# Fitting a minibinder to the bacterial S23 ribosomal protein

Target, bacterial S23 ribosomal protein: MIELKSYRDLTVWQKSMDLVVICYQLTSQFPKTEIYGLSSQIQRAAVSIPANIAEGKGRNHLGDYIRHLSMANGSLKELETHLMIIGRLGYLKEQELKVTLNKCEEIGRMLHSLIEKLSQNKKG

Starting minibinder, 86 residues: GMSDEELVRELQRLADEKYEVVRYISENRDTMTPEEKAAAGQRLNELHDQIAEVLKQAGPGSNEAIIRILKMMKKQVAEFIEELNQ

Backbone model:
Amino acid sequence: MIELKSYRDLTVWQKSMDLVVICYQLTSQFPKTEIYGLSSQIQRAAVSIPANIAEGKGRNHLGDYIRHLSMANGSLKELETHLMIIGRLGYLKEQELKVTLNKCEEIGRMLHSLIEKLSQNKKG
Amino acid sequence: GMSDEELVRELQRLADEKYEVVRYISENRDTMTPEEKAAAGQRLNELHDQIAEVLKQAGPGSNEAIIRILKMMKKQVAEFIEELNQ
């Protein structure tokens, strides 16, 4: 049985779930006809973050765990790029964008720290 | 009932499927044949039903953020169905 409780107790997983909710709320404000694909792109990238964290934690192989955390980080960078684009397009209030990007940065730091720690424990 | 782990996997699958259908519609809206438009509508209807089924299988102890996201996704898919039929 995959250790579901274990990944749910991870702060990074909990914060990434909160980020998904925020992204859905933000994209609900967008004009559908003008940014139709971007809204879906943001939502998909956001969901991929906690999904990869959970999948990696459930693995019995350290390399697989690190790989999934790296995939989560990739999705996070994709999301950040999309958020910067919507900021340049003016679809969000500046404060909402800033708060959301700060949450992305926090999650990014947590992912990097976890990957680094796990990589130091992986001996050849 | 589905566990939270199963719900997260379903959430990702449904989000991916929604993204692909919506992208297809957005890219091809002006060139779709009536048959292609009907097929896209069917994909959206099936997606809506799949989200509803996942929500029904979720137990009372399910993670609230997952449930909230699924409900928001279901509403968006219903809106896409309405738009496609205009």
């Amino acid at each position: 049985m995959i250790e579901l409780k274990s990944y749910r107790d991870l702060t990074v997983w909990q914060k990434s779930m909160d980020l998904v909710v925020i992204c859905y709320q933000l994209t609900s404000q967008f004009p559908k006809t003008e940014i139709y694909g971007l809204s879906s792109q943001i939502q998909r990238a956001a969901v991929s973050i906690p999904a990869n964290i959970a999948e990696g934690k459930g693995r019995n192989h350290l390399g697989d765990y690190i790989r999934h955390l790296s995939m989560a980080n990739g999705s996070l960078k994709e999301l950040e790029t999309h958020l910067m684009i919507i900021g340049r397009l003016g679809y969000l209030k500046e404060q909402e964008l800033k708060v959301t990007l700060n949450k992305c940065e926090e999650i990014g730091r947590m992912l990097h720290s976890l990957i680094e720690k796990l990589s130091q424990n992986k001996k050849g | 009932g589905m566990s939270d782990e199963e719900l997260v996997r379903e959430l990702q699958r449904l989000a991916d499927e929604k993204y692909e259908v919506v992208r297809y519609i957005s890219e091809n809206r002006d060139t779709m044949t009536p048959e292609e438009k009907a097929a896209a509508g069917q994909r959206l209807n099936e997606l809506h039903d799949q989200i509803a089924e996942v929500l029904k299988q979720a137990g009372p102890g399910s993670n609230e953020a997952i449930i909230r996201i699924l409900k928001m996704m279901k509403k968006q898919v219903a809106e896409f169905i309405e738009e496609l039929n205009q």

The site is mostly helical. Binder helix 1 runs past target Ala51, Val47 and Arg44, while helix 3 crosses target Met17, Val21 and Tyr24. Both reach the target's loop residue Tyr36. All structures and outcomes here are computed predictions, not laboratory measurements. Each mutant is made from the current lead, initially the starting design, and compared with it.

## Helix 3 and a nearby loop

What does F80Y do on helix 3?

Result: Predicted binding is essentially unchanged. Binder Phe80 rests against target Tyr36; tyrosine also touches target Ile35 and hydrogen-bonds to its backbone. Losses elsewhere, including binder Arg9's salt bridge to target Glu55, may offset this.

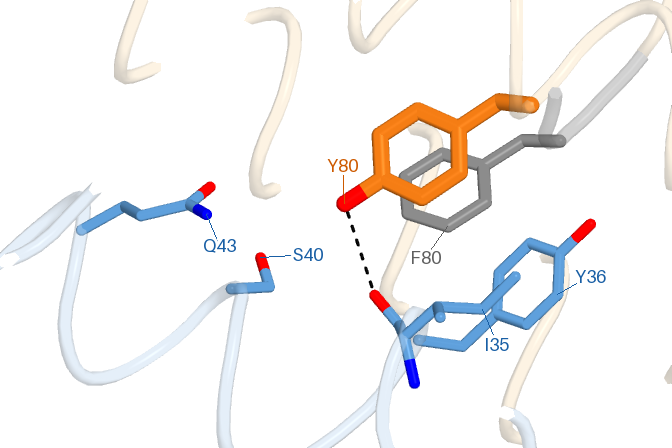
F80Y beside target Ile35 and Tyr36, with the old side chain gray, the new one orange and target residues blue. These views use one predicted model apiece and draw its polar contacts as dashes; the text counts only contacts that most of the models share.

How does I69F fare on the same helix?

Result: It ranks far worse. Binder Ile69 nestles against target Val20, Val21 and Tyr24, whereas the mutant cannot be placed reliably. A rigid ring is probably too bulky for this hydrophobic patch.

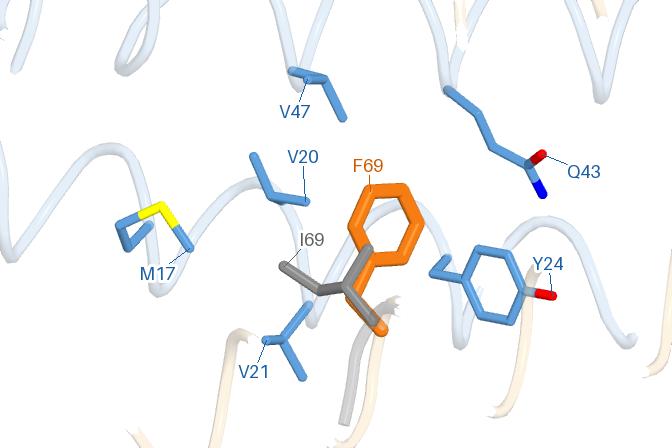
I69F among target Val20, Val21 and Tyr24.

What about N63Y, in a binder loop?

Result: Predicted binding is sharply reduced. Binder Asn63 only grazes target Trp13 and Met17, yet the mutant has no convincing docked arrangement. Those faint contacts do not explain it; perhaps asparagine supports the loop's shape.

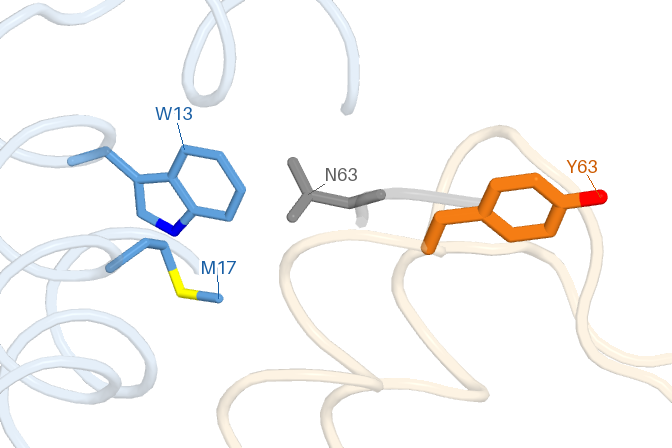
N63Y overlaid on the earlier design's pose, near target Trp13 and Met17.

## Along both helices

What happens with Q12H+A65L, one replacement on each helix?

Result: The pair is predicted to boost binding and becomes the current lead. Binder His12 keeps glutamine's contact with target Ala51 and adds a hydrogen bond to target Ser48. Binder Leu65 meets target Met17, as alanine does, but offers more hydrophobic surface. Either replacement could be responsible.

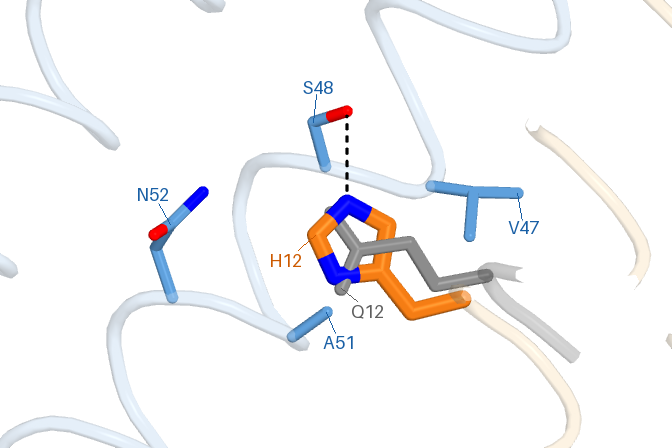
Q12H beside target Ser48 and Ala51.

How does I25Y affect helix 1?

Result: The mutant ranks about the same, so the lead stays. Binder Ile25 touches target Tyr36, while tyrosine finds no lasting partner. New contacts elsewhere, such as binder Asp16 with target Arg44, may compensate.

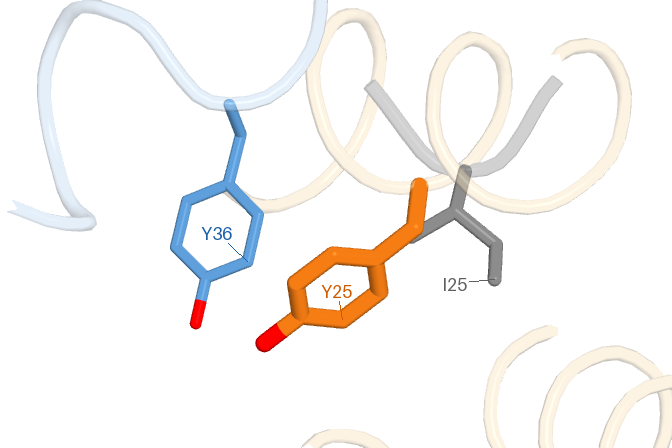
I25Y near target Tyr36.

What follows from H12N?

Result: Predicted binding holds steady, and the lead keeps histidine. Asparagine still touches target Ala51 but loses the hydrogen bond to target Ser48, suggesting that this bond is dispensable.

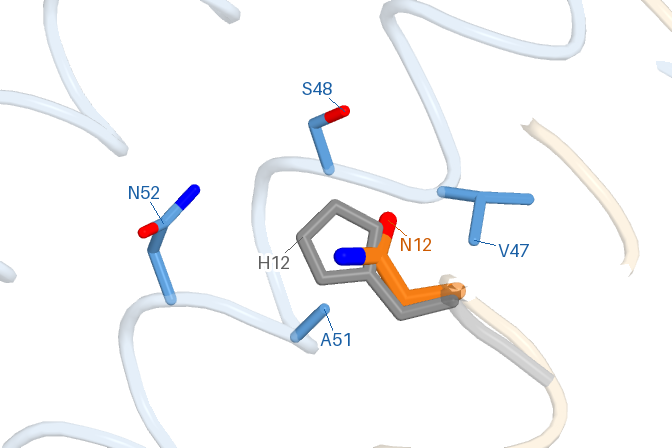
H12N beside target Ser48 and Ala51.

How does R29K+R68N, in a loop and helix 3, compare?

Result: It is predicted to diminish binding and is dropped. Binder Lys29 loses arginine's hydrogen bond to target Tyr36, and binder Asn68 scarcely reaches target Val21, against which arginine lies. Shorter reach may matter at either position.

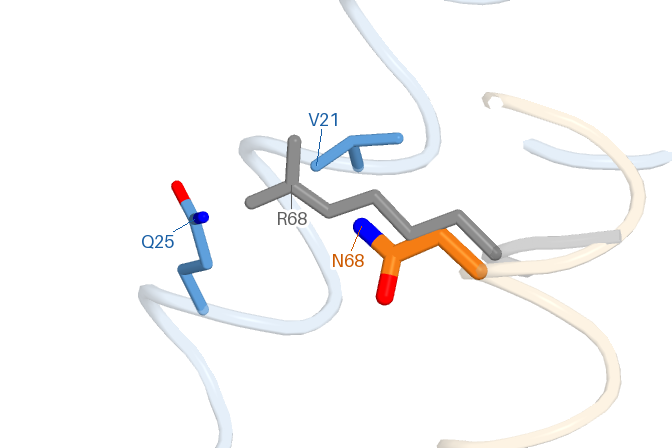
R68N near target Val21 and Gln25.

What does S26D+L65Q do across the two helices?

Result: Predicted binding hardly moves, and neither replacement is kept. Binder residue 26 still touches target Tyr36. Binder Gln65 retains leucine's contact with target Met17 and hydrogen-bonds to target Asp18, so this position appears to accept a polar tip.

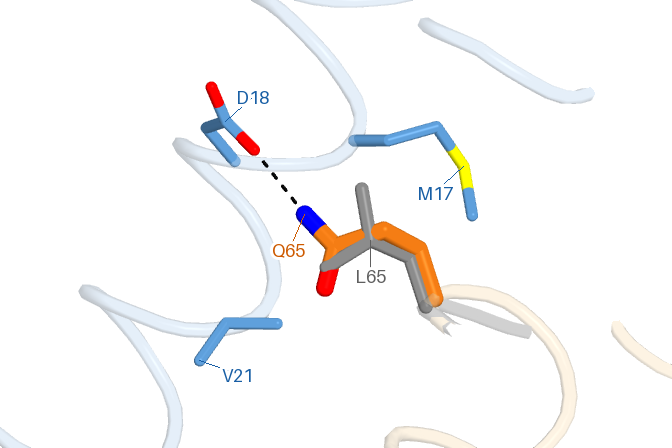
L65Q beside target Met17 and Asp18.

## Facing target Ala51, Tyr24 and Tyr36

What is the effect of V8K, early in helix 1?

Result: Predicted binding is greatly reduced. Binder Val8 sits against target Ala51, and with lysine no dependable complex emerges. Burying a long, charged side chain in this nonpolar spot is probably costly.

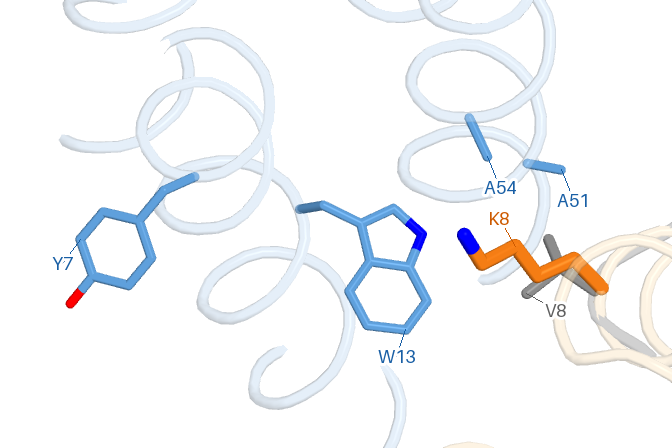
V8K among target Tyr7, Trp13, Ala51 and Ala54.

And V8I at the same position?

Result: It ranks about level with the lead, which keeps valine. Isoleucine preserves the contact with target Ala51. Together with the lysine mutant, this suggests that hydrophobic character matters more here than exact size.

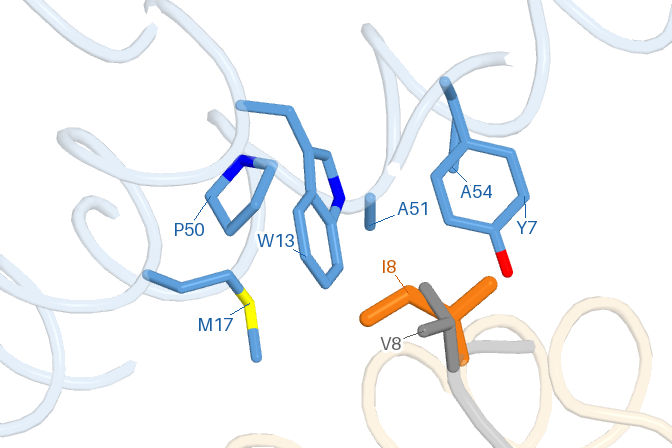
V8I among target Trp13, Pro50, Ala51 and Ala54.

Where does M72Q+F80V, on helix 3, rank?

Result: It ranks far worse and is discarded. Binder residue 72 still touches target Tyr24, and binder residue 80 still meets target Ile35 and Tyr36, so the contacts leave the drop unexplained. Both replacements reduce hydrophobic surface, but this mutant cannot separate their effects.

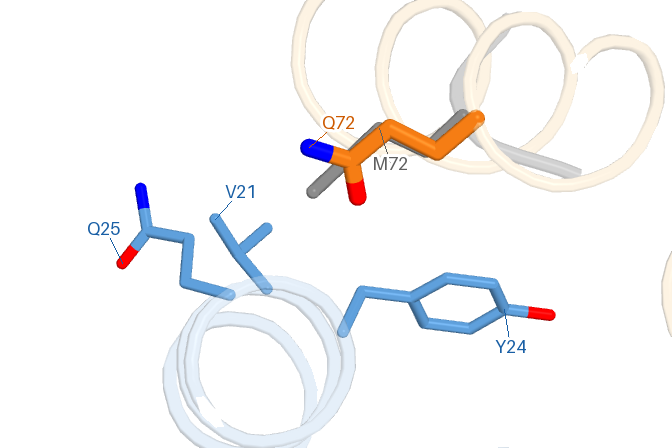
M72Q near target Val21, Tyr24 and Gln25.

## The middle of helix 1

What does A15S do?

Result: Predicted binding is improved, and this mutant becomes the current lead. Serine adds a hydroxyl while staying small, and lies against target Val47 just as alanine does. Binder His12 loses its hydrogen bond to target Ser48, so the contacts offer no clear reason for the gain.

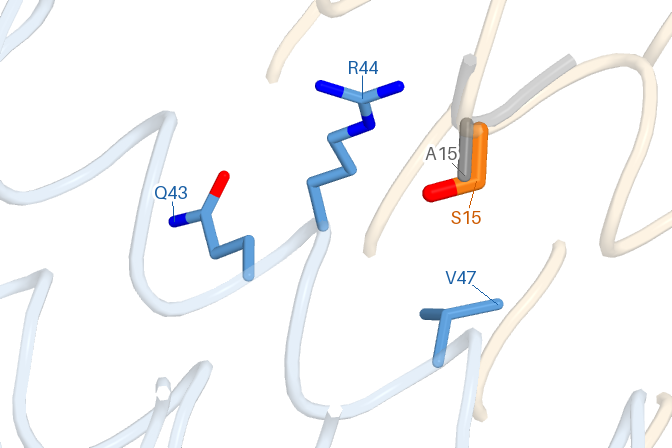
A15S near target Gln43, Arg44 and Val47.

How does V22A fare?

Result: It ranks better and is carried forward. Alanine maintains valine's contact with target Tyr36. Binder His12 regains its bond to target Ser48, binder Gln76 settles against target Gln43, and binder Phe80 gains a backbone hydrogen bond to target Tyr36. The smaller side chain may let the helices seat more closely.

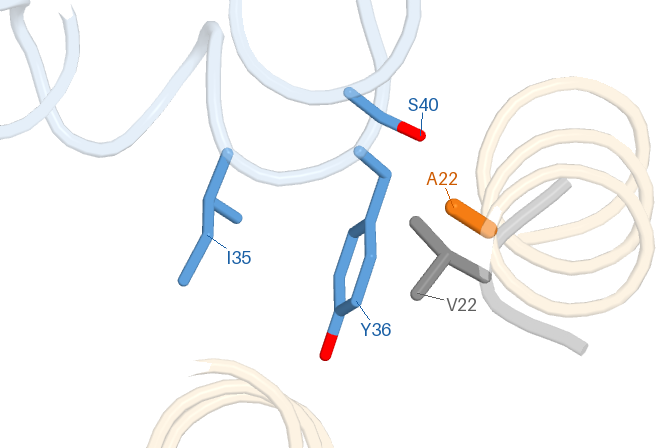
V22A beside target Ile35, Tyr36 and Ser40.

## Around target Ser40 and Val21

What comes of Y19Q+F80Y, spanning both helices?

Result: Predicted binding is about the same, and the lead stands. Binder residue 19 trades target Gln41 for Ser40 while keeping Arg44. Binder Tyr80 adds hydrogen bonds to target Ser40 and the Ile35 backbone, though binder His12 loses its own. The new bonds may merely replace bonds to water.

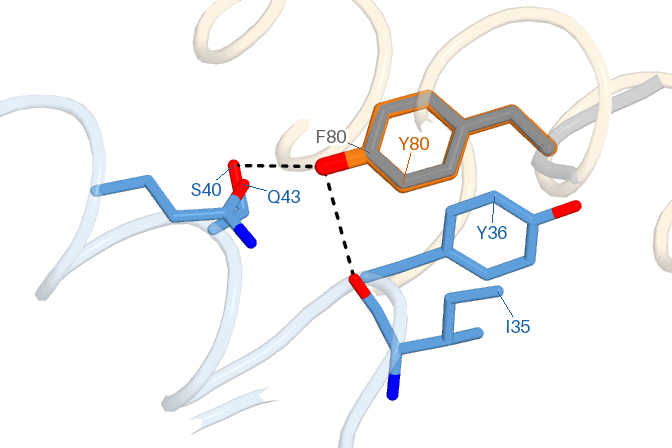
F80Y among target Ile35, Tyr36 and Ser40.

What about R68H on helix 3?

Result: The ranking barely shifts, so arginine stays. Histidine also lies against target Val21, suggesting that this contact does not require arginine. Farther away, binder Asp4 gains a salt bridge to target Arg8.

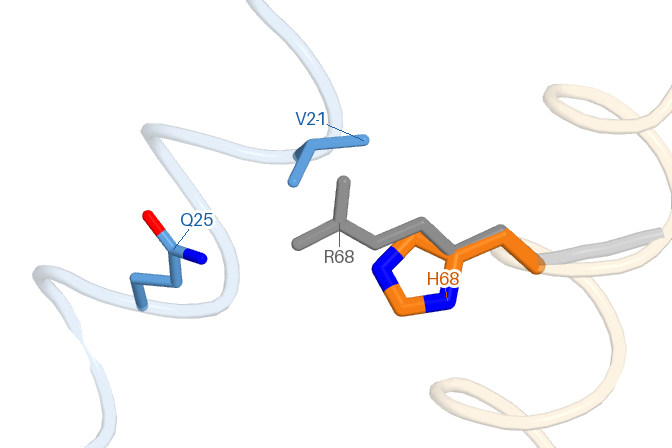
R68H near target Val21 and Gln25.

How does Y19H compare on helix 1?

Result: Predicted binding is effectively unchanged, and tyrosine remains. Histidine keeps the contacts with target Gln41 and Arg44 and hydrogen-bonds to target Ser40. Binder Asp16 loses its salt bridge to target Arg44 as binder Asp4 gains one to target Arg8, possibly an even trade.

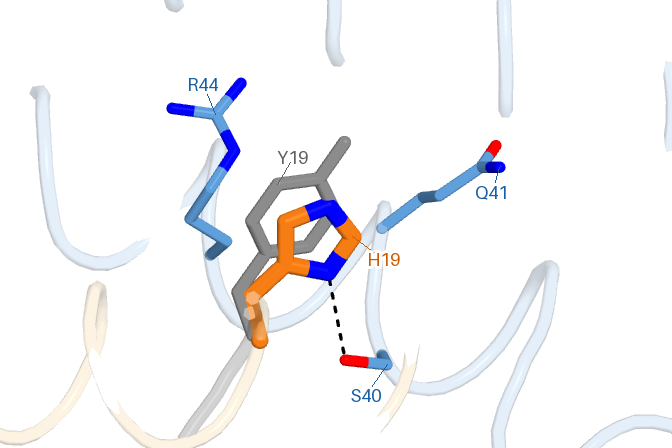
Y19H beside target Ser40, Gln41 and Arg44.

What does F80V do alone?

Result: It ranks roughly equal and is not adopted. Valine still touches target Ile35 and Tyr36, although the backbone hydrogen bond disappears. This points to M72Q, or the combination, as the cause of the earlier drop, though the lead has since changed.

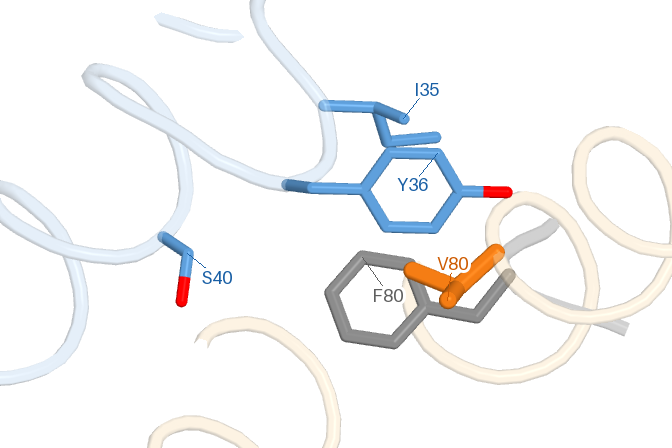
F80V beside target Ile35 and Tyr36.

What happens with I69V?

Result: Predicted binding stays about level, and the lead retains isoleucine. Valine keeps target Met17 and Val20 within reach but loses Val21. This patch seems to tolerate a smaller branched side chain far better than phenylalanine's ring.

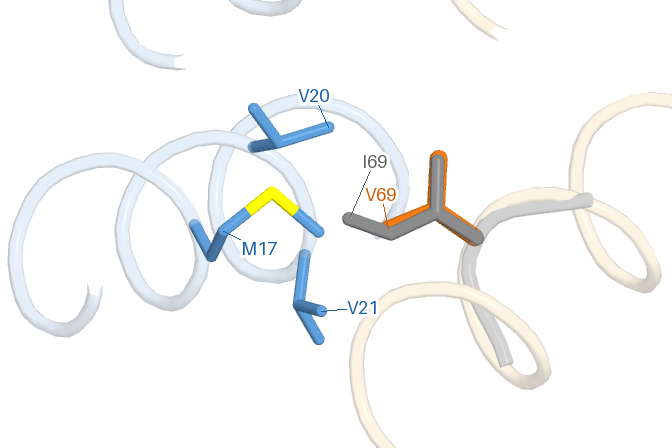
I69V among target Met17, Val20 and Val21.

## The whole interface

The best design carries Q12H+A15S+V22A+A65L and ranks far better than the start.

Final sequence: GMSDEELVRELHRLSDEKYEVARYISENRDTMTPEEKAAAGQRLNELHDQIAEVLKQAGPGSNELIIRILKMMKKQVAEFIEELNQ

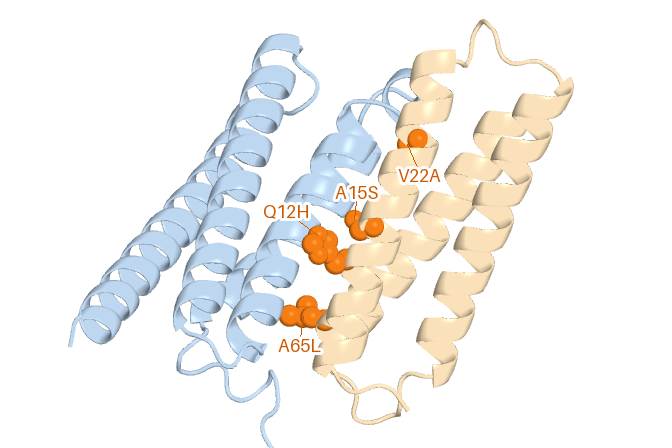
The final complex, with the target pale blue, the binder pale orange and side chains that differ from the start as orange spheres.

The predictions favor branched hydrophobic side chains at binder position 8, against target Ala51, and position 69, against target Met17, Val20 and Val21. Binder Met72 probably matters opposite target Tyr24. In the middle of helix 1, they favor small residues: Ser15 against target Val47 and Ala22 against target Tyr36.

Binder His12 and Leu65 are favored as a pair, although neither appears irreplaceable. Binder positions 19 and 80 accept several side chains, and extra hydrogen bonds there bring no clear predicted gain.

The replacements to avoid are lysine at binder position 8, phenylalanine at 69, tyrosine at 63, the R29K+R68N pair and probably glutamine at 72.